# Editing a nanobody against a bacterial translation initiation factor

The target is a bacterial translation initiation factor, or possibly one domain of it.

Target sequence: MVRVGLESKGRGGKKVSVITGLPLSDTEFDTLTTKLKRTCGTGGTHKDGQIEIQGDHREKLMAELQKLGYKPKKTGG

Starting nanobody, numbered sequentially along the chain: DVQLVESGGGSVQAGGSLRLSCAASGRTSSIKVMAWFRQAPGKEREFVVAIRVFFKSASYADSVKGRFTISVDNAKDTVYLQMNSLKPEDTAVYYCAASKLIYLTGQPYDYWGLGTQVTVSS

This is the structural model for those sequences.
């Protein structure tokens, strides 16, 4: 199940939007992460089967994943 | 509300090449996967290859790996199937198919073309 949540990362407590549950290859993660960073206008990365986008962009991420044909669920983080 | 039209079929000798095209029209933004299937006389329709349009990532049947290559031109809503090193066993009607679902597990195809004949003679 694809989920879009919010986490605090690092000692400064900066917010990071986290997408989990995507069954993608490493190359597909690269492609999607690049698109999502561009859409949100911020930095991000992927590792361990998860995509991280700096800041709280959960609404934009939800919309983009829905446009791609996924059925994501927003979580409180 | 999506139409698929195949072209590029024909006759070729074994070892030859053909390039099939499948043009999509209508509500093409809903298409997440495009695929090729084939059906030889007296046989069941079989999977050849599928591509996830956004990712341009493809999955091939074992029987065509290394010989067939799928590609997509998003600007023209068209997929291509380059078929090299053709064998008589590749003789079939080739059908283009498309799905609104991005998942491949249990995936029905929503739209089908009418097919194009490929004949490979020895």
């Amino acid at each position: 199940m694809v989920r879009v949540g919010l986490e605090s990362k690092g000692r400064g407590g900066k917010k990071v939007s986290v997408i989990t549950g995507l069954p993608l290859s490493d190359t597909e993660f690269d492609t999607l992460t690049t698109k999502l960073k561009r859409t949100c206008g911020t930095g991000g990365t992927h590792k361990d089967g998860q995509i991280e986008i700096q800041g709280d962009h959960r609404e934009k991420l939800m919309a983009e994943l829905q446009k791609l044909g996924y059925k994501p669920k927003k979580t409180g983080g | 509300d999506v139409q698929l039209v195949e072209s590029g079929g024909g006759s070729v000798q074994a070892g030859g090449s053909l390039r099939l095209s499948c043009a999509a029209s209508g509500r093409t933004s809903s298409i997440k996967v495009m695929a090729w299937f084939r059906q030889a006389p007296g046989k069941e329709r079989e999977f050849v290859v599928a591509i996830r349009v956004f990712f341009k990532s493809a999955s091939y049947a074992d029987s065509v790996k290394g010989r067939f290559t799928i590609s997509v031109d998003n600007a023209k809503d068209t997929v291509y199937l380059q078929m090299n090193s053709l064998k008589p066993e590749d003789t079939a009607v080739y059908y283009c198919a498309a799905s609104k679902l991005i998942y491949l597990t249990g995936q029905p195809y929503d739209y089908w073309g009418l097919g194009t004949q490929v004949t490979v003679s020895s």

The structures and binding effects described here all come from computation, not from measurement.

## CDR2 and the target's helices

The first trial is Arg52Lys + Phe55Ser, both in the binder's CDR2. Arg52 forms a salt bridge with the target's Glu28, while Phe55 rests against its Leu24, Glu28, Thr31 and Leu32. The interface after these edits is plausibly less stable, and the starting design remains the parent sequence. The variant has no reliable modelled placement. Lysine keeps the charge, but serine probably cannot replace the ring's broad nonpolar surface.

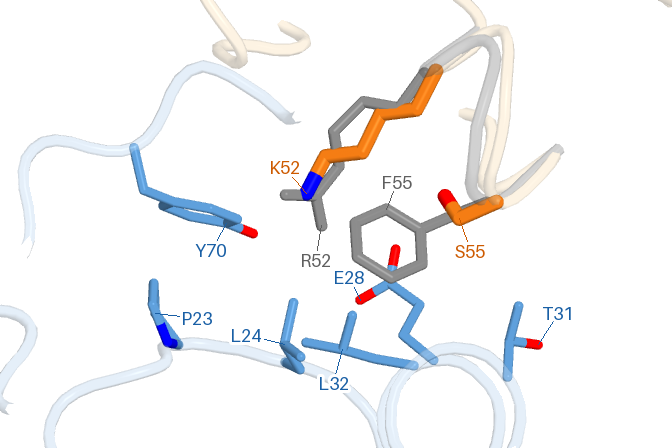
Arg52Lys + Phe55Ser overlaid on the parent pose near the target's Leu24, Glu28, Thr31 and Leu32, with old side chains gray, new ones orange and target residues blue. In every panel, a dashed line is a polar contact in that particular model; some don't hold up in repeat predictions, and the text doesn't count them.

Next comes Phe54Leu + Ser99Arg + Lys100Gly. In CDR2, Phe54 lies against the target's helical residues Thr31, Leu32, Lys35 and Leu68, whereas the two CDR3 residues make no lasting contact. These edits are expected to lower affinity and are dropped. How the variant would bind is uncertain. Leucine may cover less of the helices, or the CDR3 changes may disturb that loop.

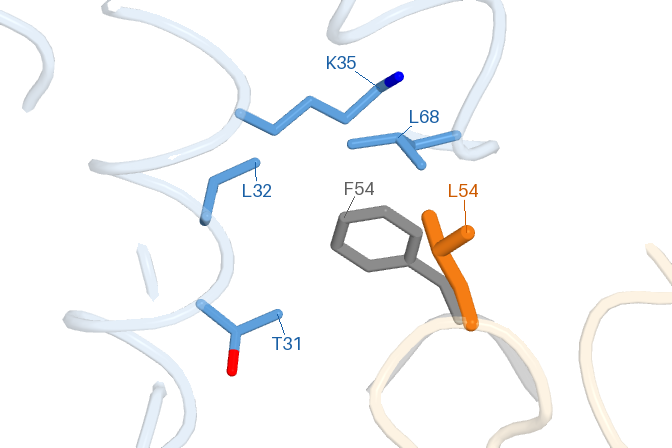
Phe54Leu overlaid on the parent pose, with the target's Thr31, Leu32, Lys35 and Leu68.

Lys32Glu + Arg52Ile changes two charged binder residues. Lys32, in CDR1, hydrogen-bonds to the backbone of the target's Lys67 and touches its Leu68, and Arg52 pairs with its Glu28. Given these edits, the variant is expected to fall short of the parent sequence in binding. No convincing pose emerges. Glutamate cannot donate lysine's hydrogen bond and isoleucine cannot form a salt bridge, so either could be responsible.

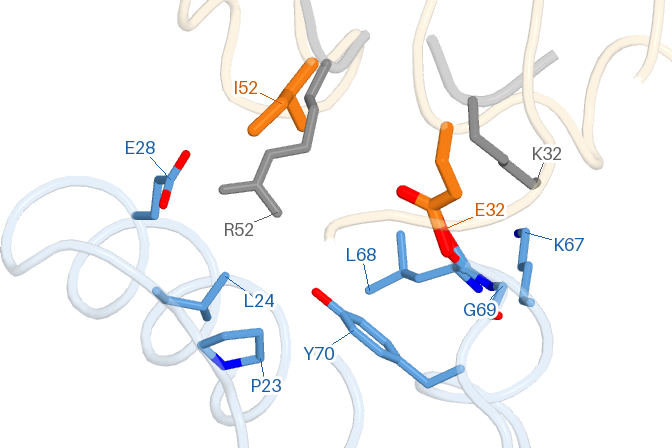
Lys32Glu + Arg52Ile with the target's Glu28, Lys67 and Leu68.

Phe54Trp + Ile102Trp + Tyr103Val alters the ring on the helices along with two CDR3 residues. Ile102 touches the target's Leu68, Gly69 and Tyr70, and Tyr103 also meets that Tyr70. The resulting interface is plausibly less stable, so the parent sequence stays. With no dependable pose to inspect, crowding by two tryptophans and the loss of the tyrosine ring both remain possible causes.

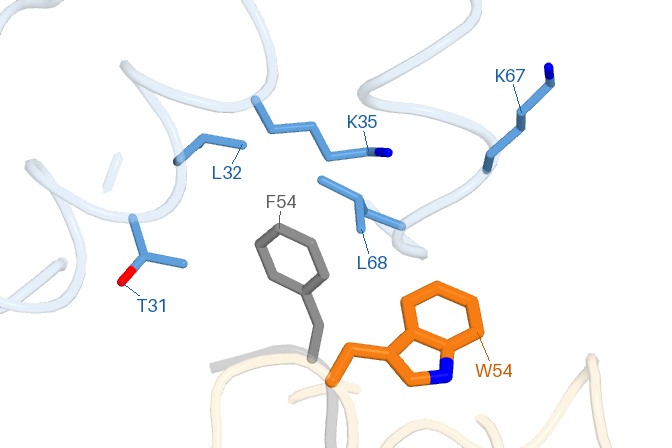
Phe54Trp overlaid on the parent pose, with the target's Thr31, Leu32, Lys35 and Leu68.

## CDR3 and the target's loops

Leu104Gln changes a CDR3 residue that has no steady contact with the target. This edit is expected to raise affinity, and the variant becomes the parent sequence. Gln104 lies against Pro23 in a target loop. Glutamine reaches farther than leucine and ends in an amide, which may suit an edge of the interface where water and backbone groups are available.

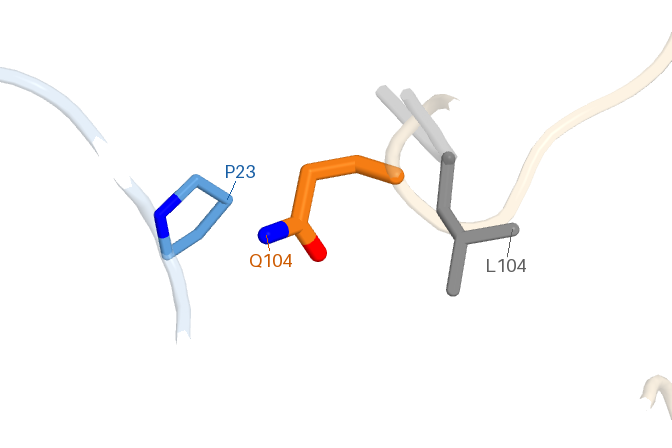
Leu104Gln beside the target's Pro23, with the old binder overlaid on the new pose.

Lys100Ser + Ile102Met + Gln107Gly also stays within CDR3. In the current parent sequence, Lys100 grazes the target's Gly69, and Gln107 has no regular partner. Ile102 touches the target's Gly69 and Tyr70 and shares a backbone hydrogen bond with that glycine. Given these edits, the variant is expected to surpass the parent sequence by a wide margin, and all three carry forward.

Met102 keeps those contacts and also reaches the target's Leu68. Ser100 still only brushes the target's Gly69, and Gly107 makes no steady contact. Methionine's flexible, unbranched chain may fit this surface well, although this trial alone cannot divide the credit.

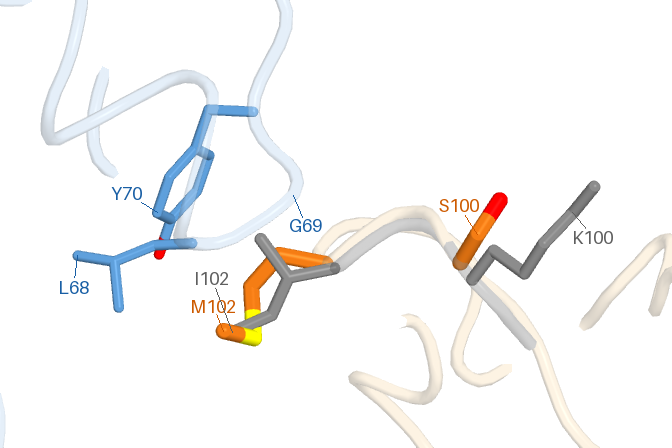
Ile102Met + Lys100Ser with the target's Leu68, Gly69 and Tyr70.

Val53Leu + Tyr103Leu changes one residue each in CDR2 and CDR3, neither in steady contact with the target at this stage. The interface afterward is plausibly more stable, and both edits join the parent sequence. Neither leucine gains a lasting partner, so contacts do not explain the improvement. An effect on the shape of the binder's loops is possible.

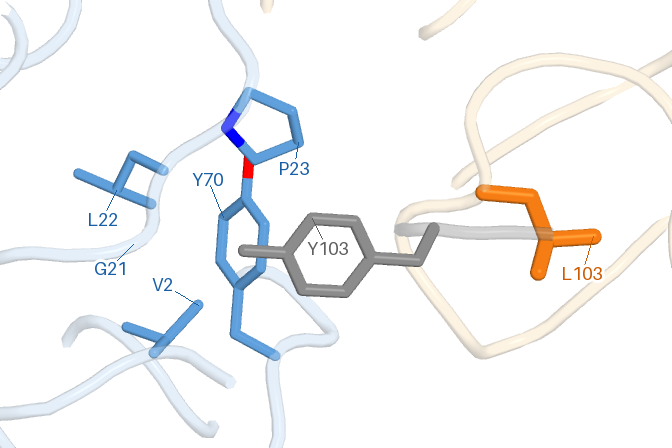
Tyr103Leu with the target's Gly21, Leu22, Pro23 and Tyr70.

## The nonpolar contacts of CDR2 and CDR3

In Phe54Tyr + Leu101Val, the old phenylalanine touches the target's Thr31, Leu32, Lys35 and Leu68, and the old leucine leans on its Lys71. The pair is expected to lower affinity sharply and is discarded. Tyr54 loses the target's Leu32, and Val101 only skims its Gly69 and Lys71, although the binder's Lys32 gains contact with that Gly69. A hydroxyl may sit poorly near the target's leucines, and valine may be too short to cover the lysine's hydrocarbon stem.

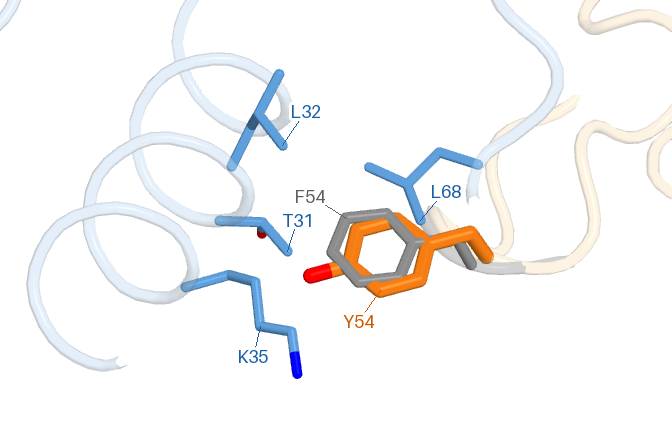
Phe54Tyr with the target's Thr31, Leu32, Lys35 and Leu68.

Met102Ile + Leu103Tyr restores two starting residues. Met102 spans the target's Leu68, Gly69 and Tyr70, while Leu103 has no steady partner. With these edits, the variant is expected to fall far short of the parent sequence in binding. Ile102 touches the same residues and keeps the backbone hydrogen bond, and Tyr103 makes no lasting contact. The contacts leave this large drop unexplained.

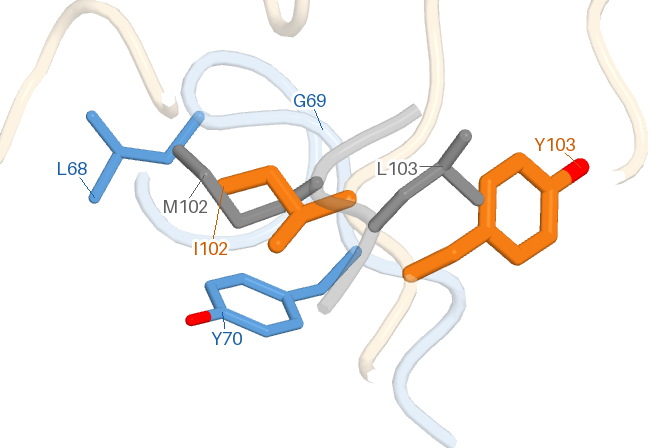
Met102Ile + Leu103Tyr with the target's Leu68, Gly69 and Tyr70.

## Around the target's Glu28 and Lys67

Arg52Leu + Ser57Asp replaces both polar partners of the target's Glu28. Arg52 supplies the salt bridge, and Ser57, also in CDR2, sits against the glutamate and hydrogen-bonds to it. The edited interface is plausibly much less stable, leaving the parent sequence unchanged. The variant cannot be placed with confidence. Removing a positive charge and adding a negative one beside a glutamate probably turns attraction into repulsion.

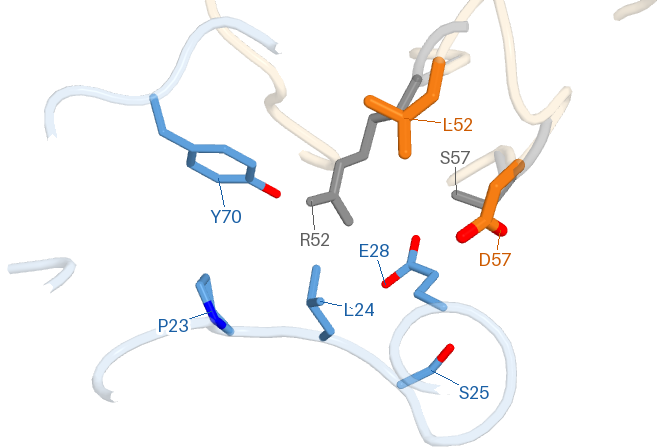
Arg52Leu + Ser57Asp overlaid on the parent pose, with the target's Leu24, Ser25 and Glu28.

The next trial is Lys32Thr + Phe55Leu + Ser57His. The binder's Lys32 bonds to the backbone of the target's Lys67, Phe55 covers the target patch from Leu24 to Leu32, and Ser57 bonds to its Glu28. These edits are expected to lower affinity greatly and are not kept. The binding geometry is unresolved. Threonine may lack lysine's reach, leucine offers less surface than phenylalanine, and histidine may not reproduce serine's hydrogen bond.

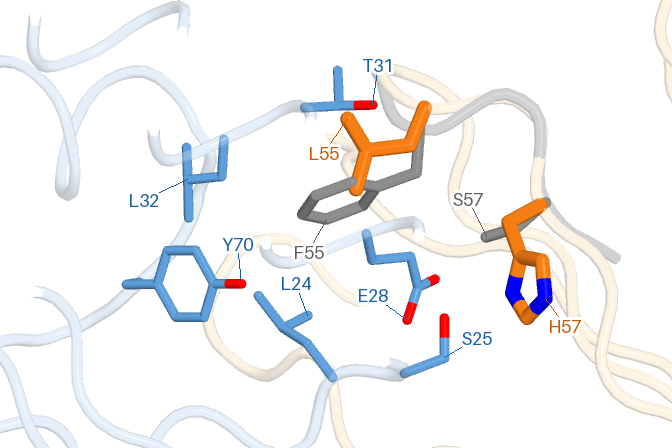
Phe55Leu + Ser57His with the target's Leu24, Glu28, Thr31 and Leu32.

Lys32Arg + Ser57Phe + Met102Tyr involves all three CDRs, whose old residues hydrogen-bond to the target's Lys67, Glu28 and Gly69, respectively, the last through the backbone. Given these edits, the variant is expected to trail the parent sequence by a long way. No trustworthy pose is found. Phenylalanine has no hydroxyl for the glutamate, and all three replacements are larger, so lost bonding or crowding could be involved.

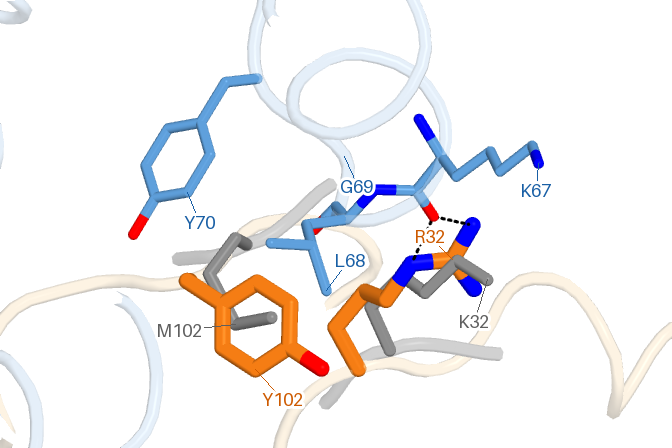
Lys32Arg + Met102Tyr with the target's Lys67, Leu68, Gly69 and Tyr70.

## Position 102 and the target's Leu68 to Tyr70

Met102Leu changes only the binder residue lying across the target's Leu68, Gly69 and Tyr70. The interface after this edit is plausibly far less stable, so methionine stays. Leu102 retains all those partners and the backbone hydrogen bond. Elsewhere, the binder's Lys32 picks up the target's Gly69, while Ser57 sits less snugly against its Glu28. A branched side chain may shift the binder slightly, though the contacts hardly account for so large an effect.

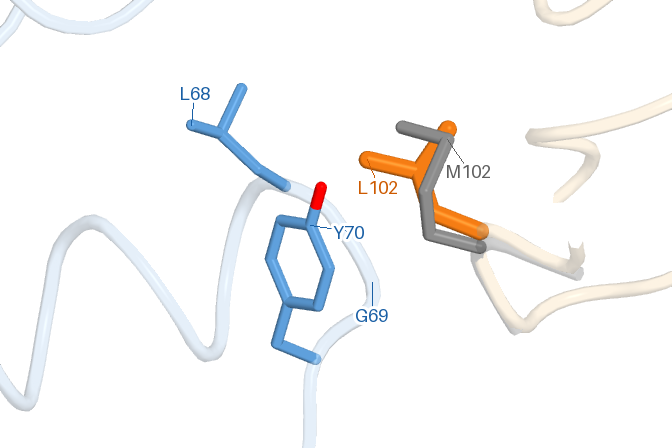
Met102Leu with the target's Leu68, Gly69 and Tyr70.

Met102Ile, this time alone, replaces the same methionine against the same target residues. It is expected to lower affinity sharply and is rejected. Ile102 preserves every contact, so the partners themselves offer no explanation. With leucine and isoleucine both faring poorly, the likely distinction is methionine's length and flexibility. This also suggests that Ile102Met contributed to the earlier gain from three CDR3 edits.

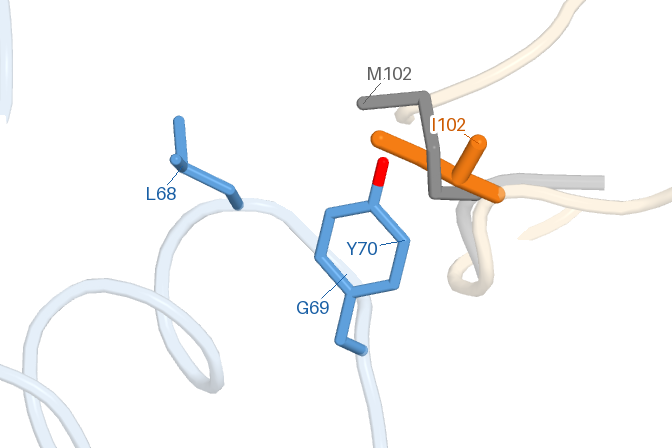
Met102Ile with the target's Leu68, Gly69 and Tyr70.

## Across the helix and loop contacts

Phe54Thr + Ser100Tyr changes the ring lying on the target's helices and a serine that just brushes its Gly69. With this pair, the variant is expected to bind far more weakly than the parent sequence, which is retained. Its position on the target is unclear. Small, polar threonine probably leaves the target's Leu32 and Leu68 poorly covered, and the bulky tyrosine may add to the cost.

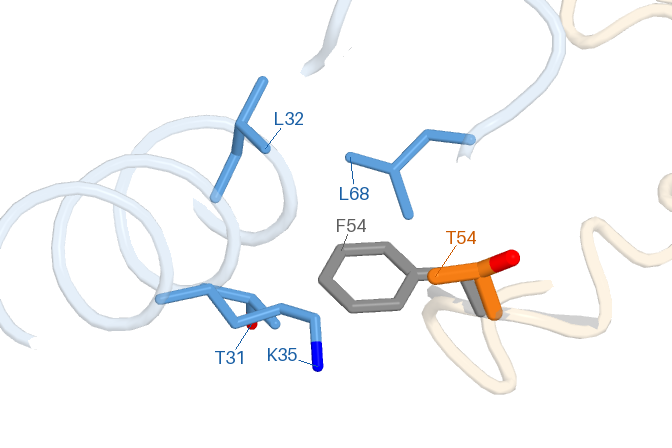
Phe54Thr with the target's Thr31, Leu32, Lys35 and Leu68.

Arg52Met + Met102Asn alters the binder's salt bridge to the target's Glu28 and its contact with Leu68 through Tyr70. The interface is plausibly much less stable afterward, and neither edit is kept. No credible arrangement emerges. Methionine has no charge to offer the glutamate, and short, polar asparagine seems a poor match for the target's leucine and tyrosine ring.

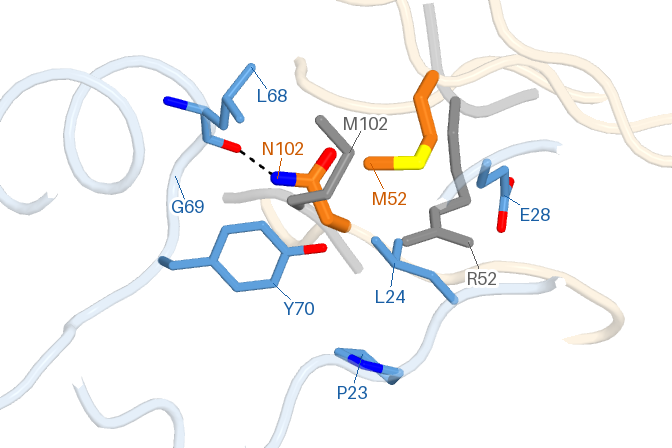
Met102Asn + Arg52Met with the target's Glu28, Leu68, Gly69 and Tyr70.

In Ser57Arg + Ser100Ile + Leu101Phe, the old residues respectively bond to the target's Glu28, graze its Gly69 and rest on its Lys71. The combination is expected to lower affinity and is set aside. Arg57 loses the hydrogen bond and only skims the target's Ser25, Thr27 and Glu28. Ile100 and Phe101 keep their predecessors' contacts, and the binder's Lys32 gains the target's Gly69. Despite its complementary charge, arginine may be too long to engage the glutamate from here.

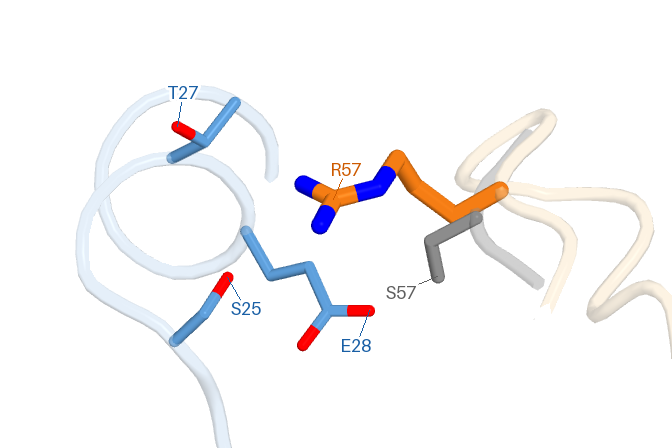
Ser57Arg with the target's Ser25, Thr27 and Glu28.

Phe54Trp + Ser57Tyr enlarges both the ring against the target's helices and the residue hydrogen-bonded to its Glu28. Given these edits, the variant is expected to fall short of the parent sequence in binding. Trp54 keeps all of phenylalanine's partners, and the binder's Lys32 again meets the target's Gly69. Tyr57 lies against the target's Ser25 and Glu28 without the hydrogen bond. Its hydroxyl probably extends too far, though a cost from tryptophan cannot be excluded.

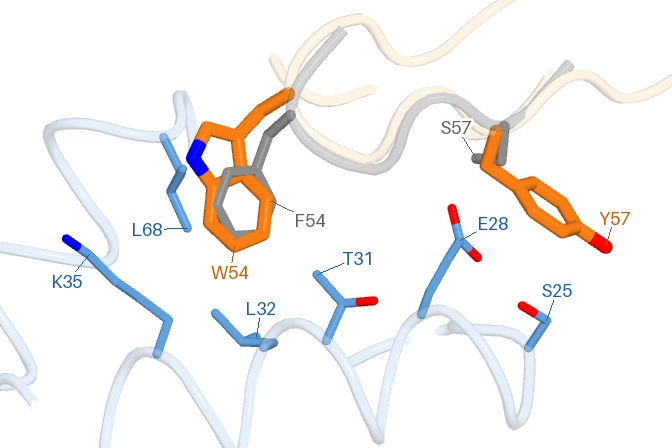
Phe54Trp + Ser57Tyr with the target's Ser25, Glu28, Thr31, Leu32, Lys35 and Leu68.

## What this target wants from a binder

The best design overall carries Val53Leu + Lys100Ser + Ile102Met + Tyr103Leu + Leu104Gln + Gln107Gly. It has a confidently modelled interface and is predicted to bind far better than the starting nanobody.

Final sequence: DVQLVESGGGSVQAGGSLRLSCAASGRTSSIKVMAWFRQAPGKEREFVVAIRLFFKSASYADSVKGRFTISVDNAKDTVYLQMNSLKPEDTAVYYCAASSLMLQTGGPYDYWGLGTQVTVSS

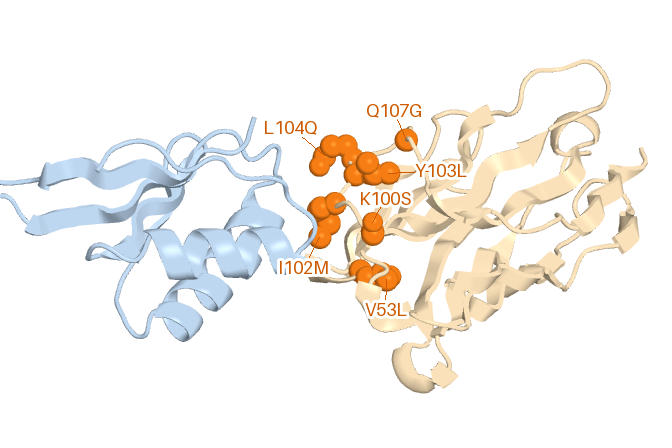
The final complex, with the target pale blue, the binder pale orange and side chains that differ from the start shown as orange spheres.

On the helical side, the predictions favor nonpolar rings at binder positions 54 and 55, together covering the target's Leu24, Thr31, Leu32, Lys35 and Leu68. They favor meeting the target's Glu28 with a positive Arg52 and a small hydrogen-bond donor, Ser57, while the binder's Lys32 reaches the backbone of the target's Lys67. These positions were only changed alongside others, so their individual importance is inferred.

Along the target's loops, the clearest predicted preference is for flexible Met102, lying across the target's Leu68 to Tyr70 with a backbone hydrogen bond to Gly69. Leu101 offers a nonpolar surface to the target's Lys71. Gln104, predicted to help as a single edit, touches the target's Pro23 and hydrogen-bonds to its backbone in the final model.

The predictions argue against removing the positive charges at binder positions 32 and 52, shrinking the rings at 54 and 55 or making them polar, and putting a bulky or acidic residue at 57. They also disfavor branched leucine or isoleucine at 102, even though both touch the same target residues as methionine.